Antibody variants against a Reichenbachiella receiver domain

A methionine, set in a helix beside a short strand, lay at the centre of this antibody's site on a response regulator receiver domain-containing protein from Reichenbachiella. The variants below were compared one mutation at a time, each against the best design so far, called the parent. All structures and outcomes were predicted by computation, and none was measured in an experiment.

The target sequence, possibly one domain of the protein: MLRKALIVDDEDDIGLMVSRILTKEGLQAEHVNRIAAAKDKVQDGEYQAYLLDLNLPDGTGFDLIPLIRAQSPNARVIVISAHDGVYEMERVAQEKVHTFIKKPFTKSQIIEAIQGLEVQ

The starting antibody Fv: VH: QITLKESGPTLVKPTQTLTLTCTVSGFSITNVLIHWIRQPPGKALEWLGVILNPNFKRYNAAFMSRLTITKDNSKNQVVLTMNNMDPVDTATYYCARLPGAIINEDYWGQGTLVTVSS VL: DIQMTQSPSSLSASVGDRVTITCKASQDVSYELAWYQQKPGKAPKLLIYDATSLATGVPDRFSGSGYGTDFTFTISSLQPEDIATYFCQQLYSMPVTFGQGTKLEIK

Antibody residues carry the prefix H: for the heavy chain or L: for the light chain and are numbered sequentially along each, not by an antibody scheme. Target residues, such as that methionine, M89, have no prefix.

In the starting model, H:L33, H:L52, H:A101 and H:I102 lay along the target helix. H:F56 rested against M89 and the strand residue F100, and H:R58 formed a salt bridge with D84 in the loop before the helix. CDR-L3 met that loop and the first helical turn through L:L91, L:Y92 and L:M94.

The first step, V to I at position L:29, was predicted to be harmless, with no clear gain. Neither side chain at this CDR-L1 position kept in contact with the target. L:S93 acquired a hydrogen bond to D84, but the starting design remained the parent.

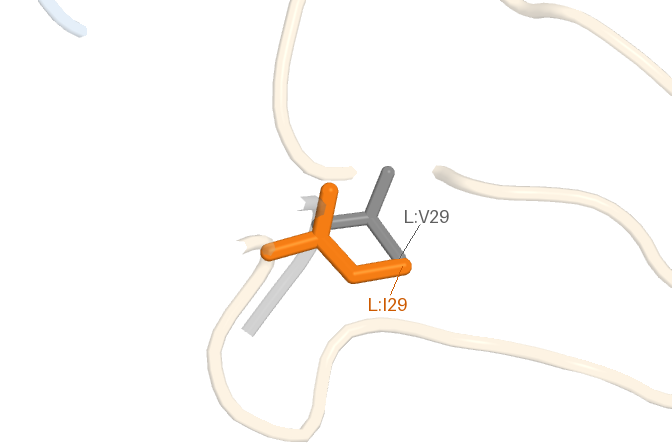
V to I at position L:29, with the old side chain gray and the new one orange; target residues, blue in the close-ups, are too distant to appear here. Only one of the repeated predictions is pictured each time, with dashes for its possible hydrogen bonds; only those that persist from model to model count as bonds in the text.

With R to Q at position H:58, predicted affinity was essentially unchanged. The salt bridge from this CDR-H2 residue to D84 became a hydrogen bond, suggesting that a neutral polar partner could serve the carboxylate about as well in this setting. The arginine was kept.

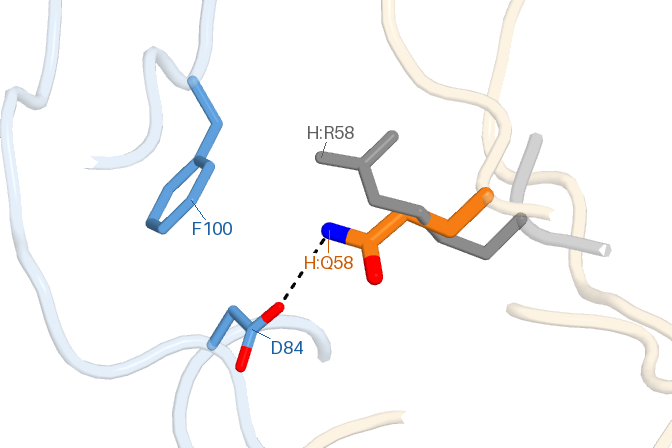
R to Q at position H:58, with target residues D84 and F100.

The mutation Y to N at position L:31 was predicted to be helpful. Neither residue had a lasting contact with the target from this place in CDR-L1, so direct contacts did not explain the result. L:S93 gained hydrogen bonds to D84 and K102, which may reflect an indirect effect on the neighbouring CDR-L3. This variant became the parent.

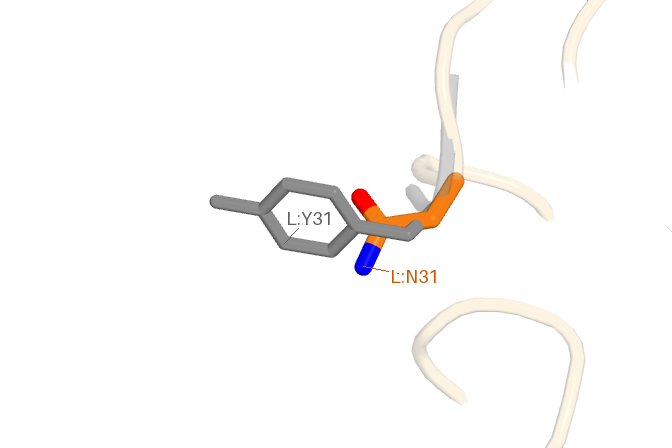
Y to N at position L:31, with no target residue near enough to be shown.

Predicted affinity decreased with L to Y at position L:91. Like the leucine, the tyrosine lay against V86 and shared a main-chain hydrogen bond with it. Elsewhere, H:R58 came against M89 and L:S93 lost its bond to D84. The larger ring may have shifted the way CDR-L3 sat on the target, and the leucine stayed.

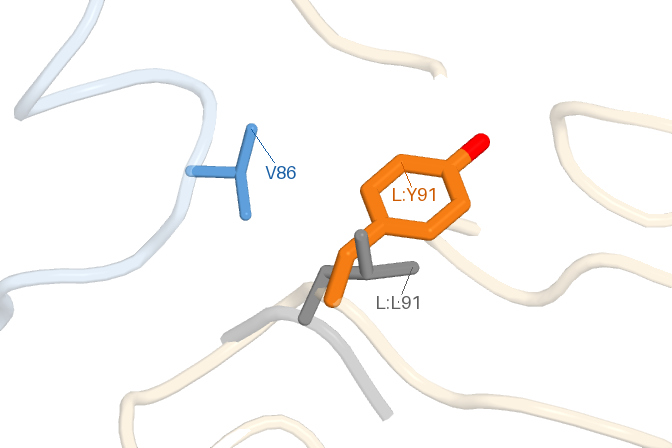
L to Y at position L:91, with target residue V86.

The next step, Y to F at position L:92, was predicted to be harmful. The ring still rested on H83 and the main-chain bond with G85 survived, but the hydrogen bond from this residue's backbone to H83 disappeared. So did those from L:S93 to D84 and K102, and from the L:M94 backbone to D84. Since none of these involved the missing hydroxyl, its influence was probably indirect, perhaps through the position of the loop. The tyrosine was retained.

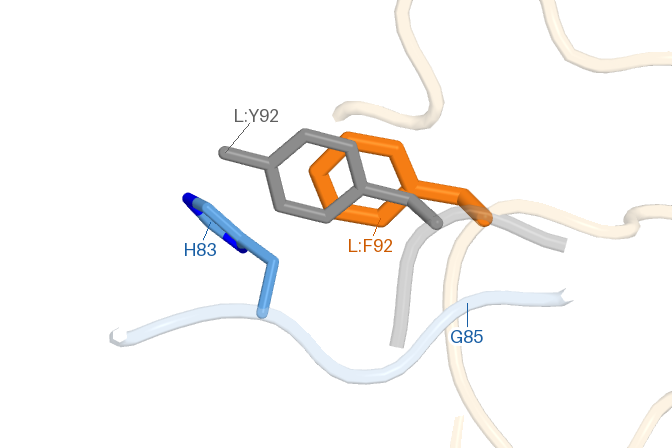
Y to F at position L:92, with target residues H83 and G85.

With F to N at position H:56, predicted affinity increased greatly. In the parent, this CDR-H2 phenylalanine had spread across M89, V92, V97, H98 and T99. The asparagine still touched T99 and formed hydrogen bonds to the backbone of H98 and F100. An amide can both donate and accept hydrogen bonds, which probably suited the exposed main chain along the strand better than a nonpolar ring did.

The surrounding contacts also changed. H:R58 settled against D84 and bonded to the F100 backbone, and L:M94 made a main-chain bond with D84. Meanwhile L:Y92 lost its bond with G85, and L:S93 its bonds to D84 and K102. The mutation was carried forward alongside L:N31.

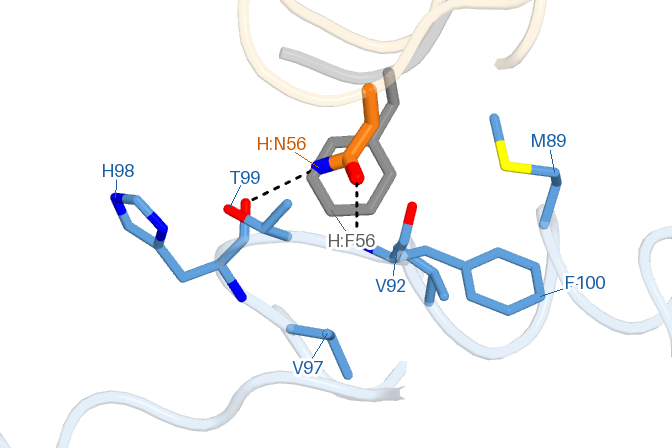
F to N at position H:56, with target residues M89, V92, V97, H98, T99 and F100.

Changing R to Y at position H:58 was predicted to be harmful. The tyrosine leaned on M89 and F100 but gave up the salt bridge with D84 and the hydrogen bond to the F100 backbone. Renewed bonds from L:Y92 to G85 and from L:S93 to D84 did not make up the difference. Together with the earlier glutamine, this suggested that a polar link to D84 mattered more here than nonpolar surface. The parent was unchanged.

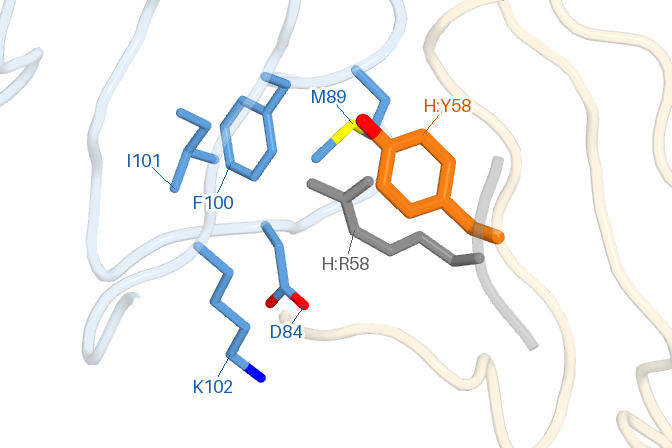
R to Y at position H:58, with target residues D84, M89, F100, I101 and K102.

The mutation M to V at position L:94 left predicted affinity about level. The shorter side chain touched D84 instead of V86 and M89, while the main-chain bond with D84 persisted. H:V50 now met M89, possibly compensating for the lost packing. The parent kept its methionine.

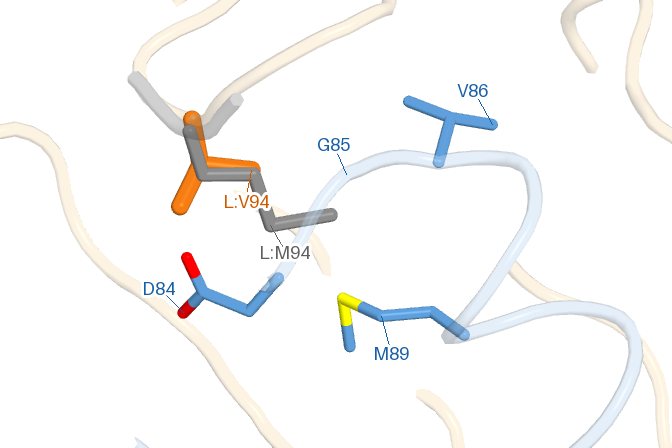
M to V at position L:94, with target residues D84, G85, V86 and M89.

Predicted affinity decreased sharply with N to I at position H:56. Isoleucine fitted against M89, V92 and T99, but its hydrocarbon side chain could not bond to the backbone of H98 or F100. L:M94 also lost its main-chain bond with D84, although L:Y92 regained its bond with G85. As with phenylalanine, nonpolar contact seemed a poor substitute for the amide's hydrogen bonds, and the variant was set aside.

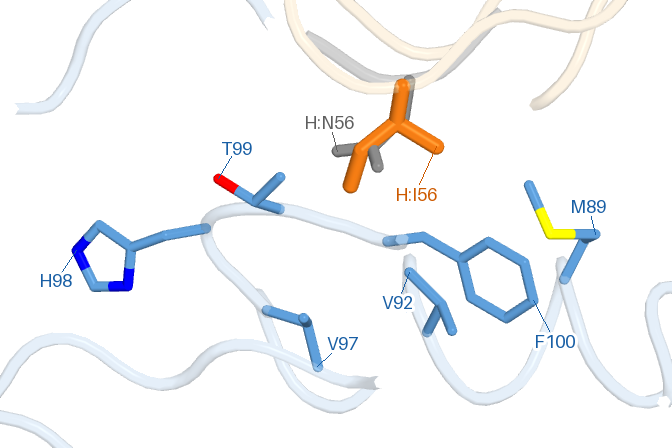
N to I at position H:56, with target residues M89, V92, V97, H98, T99 and F100.

Replacing E with Q at position L:32 was predicted to be harmless but brought no advantage. The CDR-L1 glutamate had sat near E88, another negative charge, whereas the glutamine lay against Y87. The repulsion may have been weak, as it often is where water screens the charges. The glutamate remained.

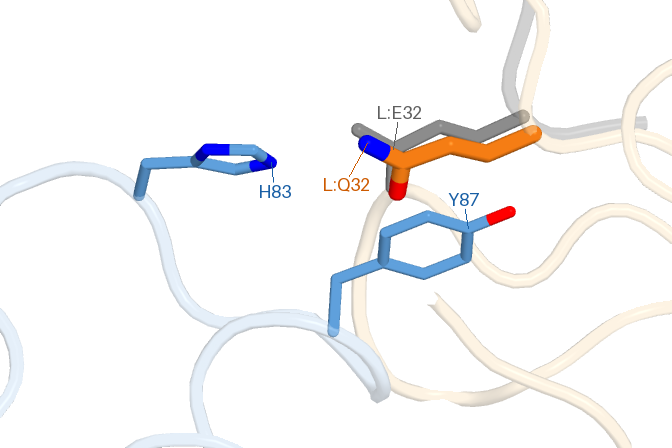
E to Q at position L:32, with target residues H83 and Y87.

Another step, N to S at position H:56, was predicted to be harmful. Serine preserved the hydrogen bond to the F100 backbone but lost the bond to H98 and the contact with T99. H:R58 lost its own bond to F100 and lay near the like charge of K102. New bonds from H:N53 to the V97 backbone and from L:Y92 to G85 were not enough to compensate. The short hydroxyl side chain apparently did only part of the amide's work, and asparagine stayed.

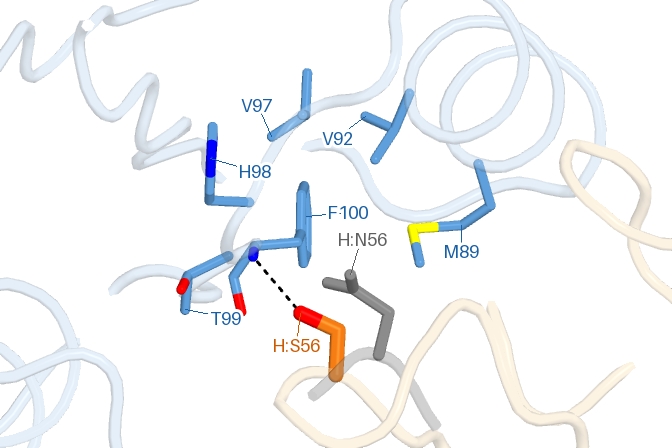
N to S at position H:56, with target residues M89, V92, V97, H98, T99 and F100.

With K to I at position H:57, predicted affinity increased. The lysine had only grazed M89, and the isoleucine made no persistent contact with the target, so the cause was unclear. Nearby, H:N55 came to rest against H98. A beta-branched residue between H:N56 and H:R58 may have favored a suitable shape of CDR-H2. This variant became the parent.

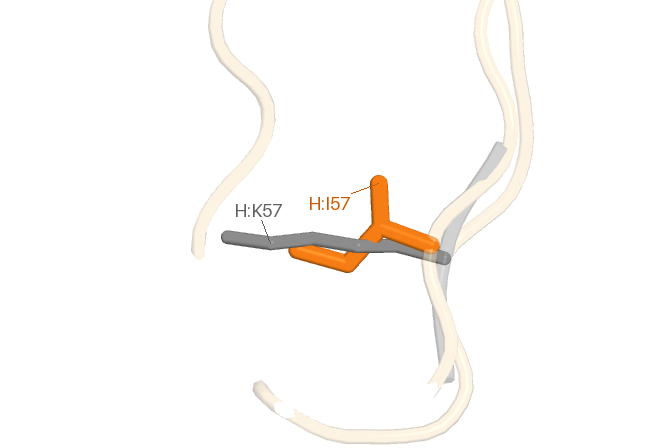
K to I at position H:57, with no target residue near enough to be shown.

Repeated on this new parent, N to I at position H:56 was predicted to be harmful. Isoleucine touched M89, H98, T99 and F100 but again lacked the hydrogen bonds to the target backbone. H:R58 no longer packed against D84, and L:M94 exchanged its main-chain bond with D84 and its contact with G85 for simple packing against D84. The preference for asparagine thus survived the change next door, and the parent was kept.

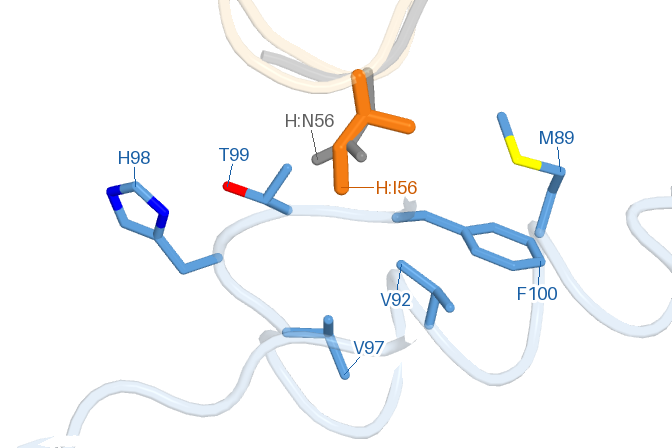
N to I at position H:56, with target residues M89, V92, V97, H98, T99 and F100.

The mutation S to G at position L:93 made little difference to predicted affinity. In this parent the serine merely brushed D84 and G85, and the glycine brushed only G85. The contact of H:L52 with V92 and the main-chain bond of L:M94 with D84 were lost at no evident cost. The serine was retained.

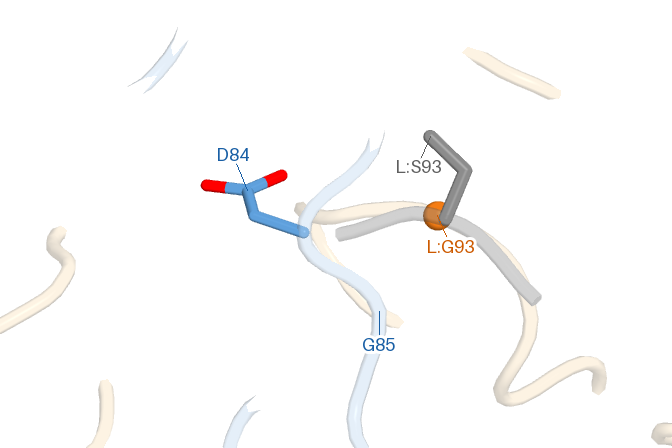
S to G at position L:93, with target residues D84 and G85.

The best design of the series combined Y to N at position L:31, F to N at position H:56 and K to I at position H:57. Its predicted affinity was far higher than that of the start, and its interface was modelled with confidence.

Its sequence: VH: QITLKESGPTLVKPTQTLTLTCTVSGFSITNVLIHWIRQPPGKALEWLGVILNPNNIRYNAAFMSRLTITKDNSKNQVVLTMNNMDPVDTATYYCARLPGAIINEDYWGQGTLVTVSS VL: DIQMTQSPSSLSASVGDRVTITCKASQDVSNELAWYQQKPGKAPKLLIYDATSLATGVPDRFSGSGYGTDFTFTISSLQPEDIATYFCQQLYSMPVTFGQGTKLEIK

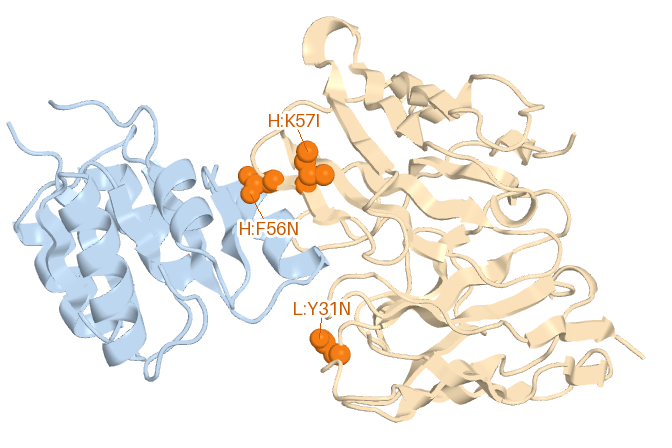
The whole final complex, with the target pale blue, the antibody pale orange and the side chains that differ from the start as orange spheres.

The predictions favored a binder that covered the helix with nonpolar side chains and met the adjoining strand and loops with hydrogen bonds. In the best design, H:L33 lay on M89 and E90, H:L52 on V92 and A93, H:A101 on Y87, and H:I102 on E90 and Q94, although none of these positions was varied. In CDR-L3, leucine was preferred to the bulkier tyrosine at L:91, against V86, and tyrosine to phenylalanine at L:92, against H83. Asparagine at L:31 and isoleucine at H:57 appeared to help indirectly, while L:29, L:32, L:93 and L:94 tolerated the substitutions tried.

The strongest predicted preference was for asparagine at H:56, whose amide reached the backbone of H98 and F100. Beside it, H:58 favored a long polar side chain able to engage D84, with arginine also bonding to the F100 backbone in the best design. The predictions argued against shortening H:56 to serine, and against trading the hydrogen bonds at either position for hydrophobic contact around M89.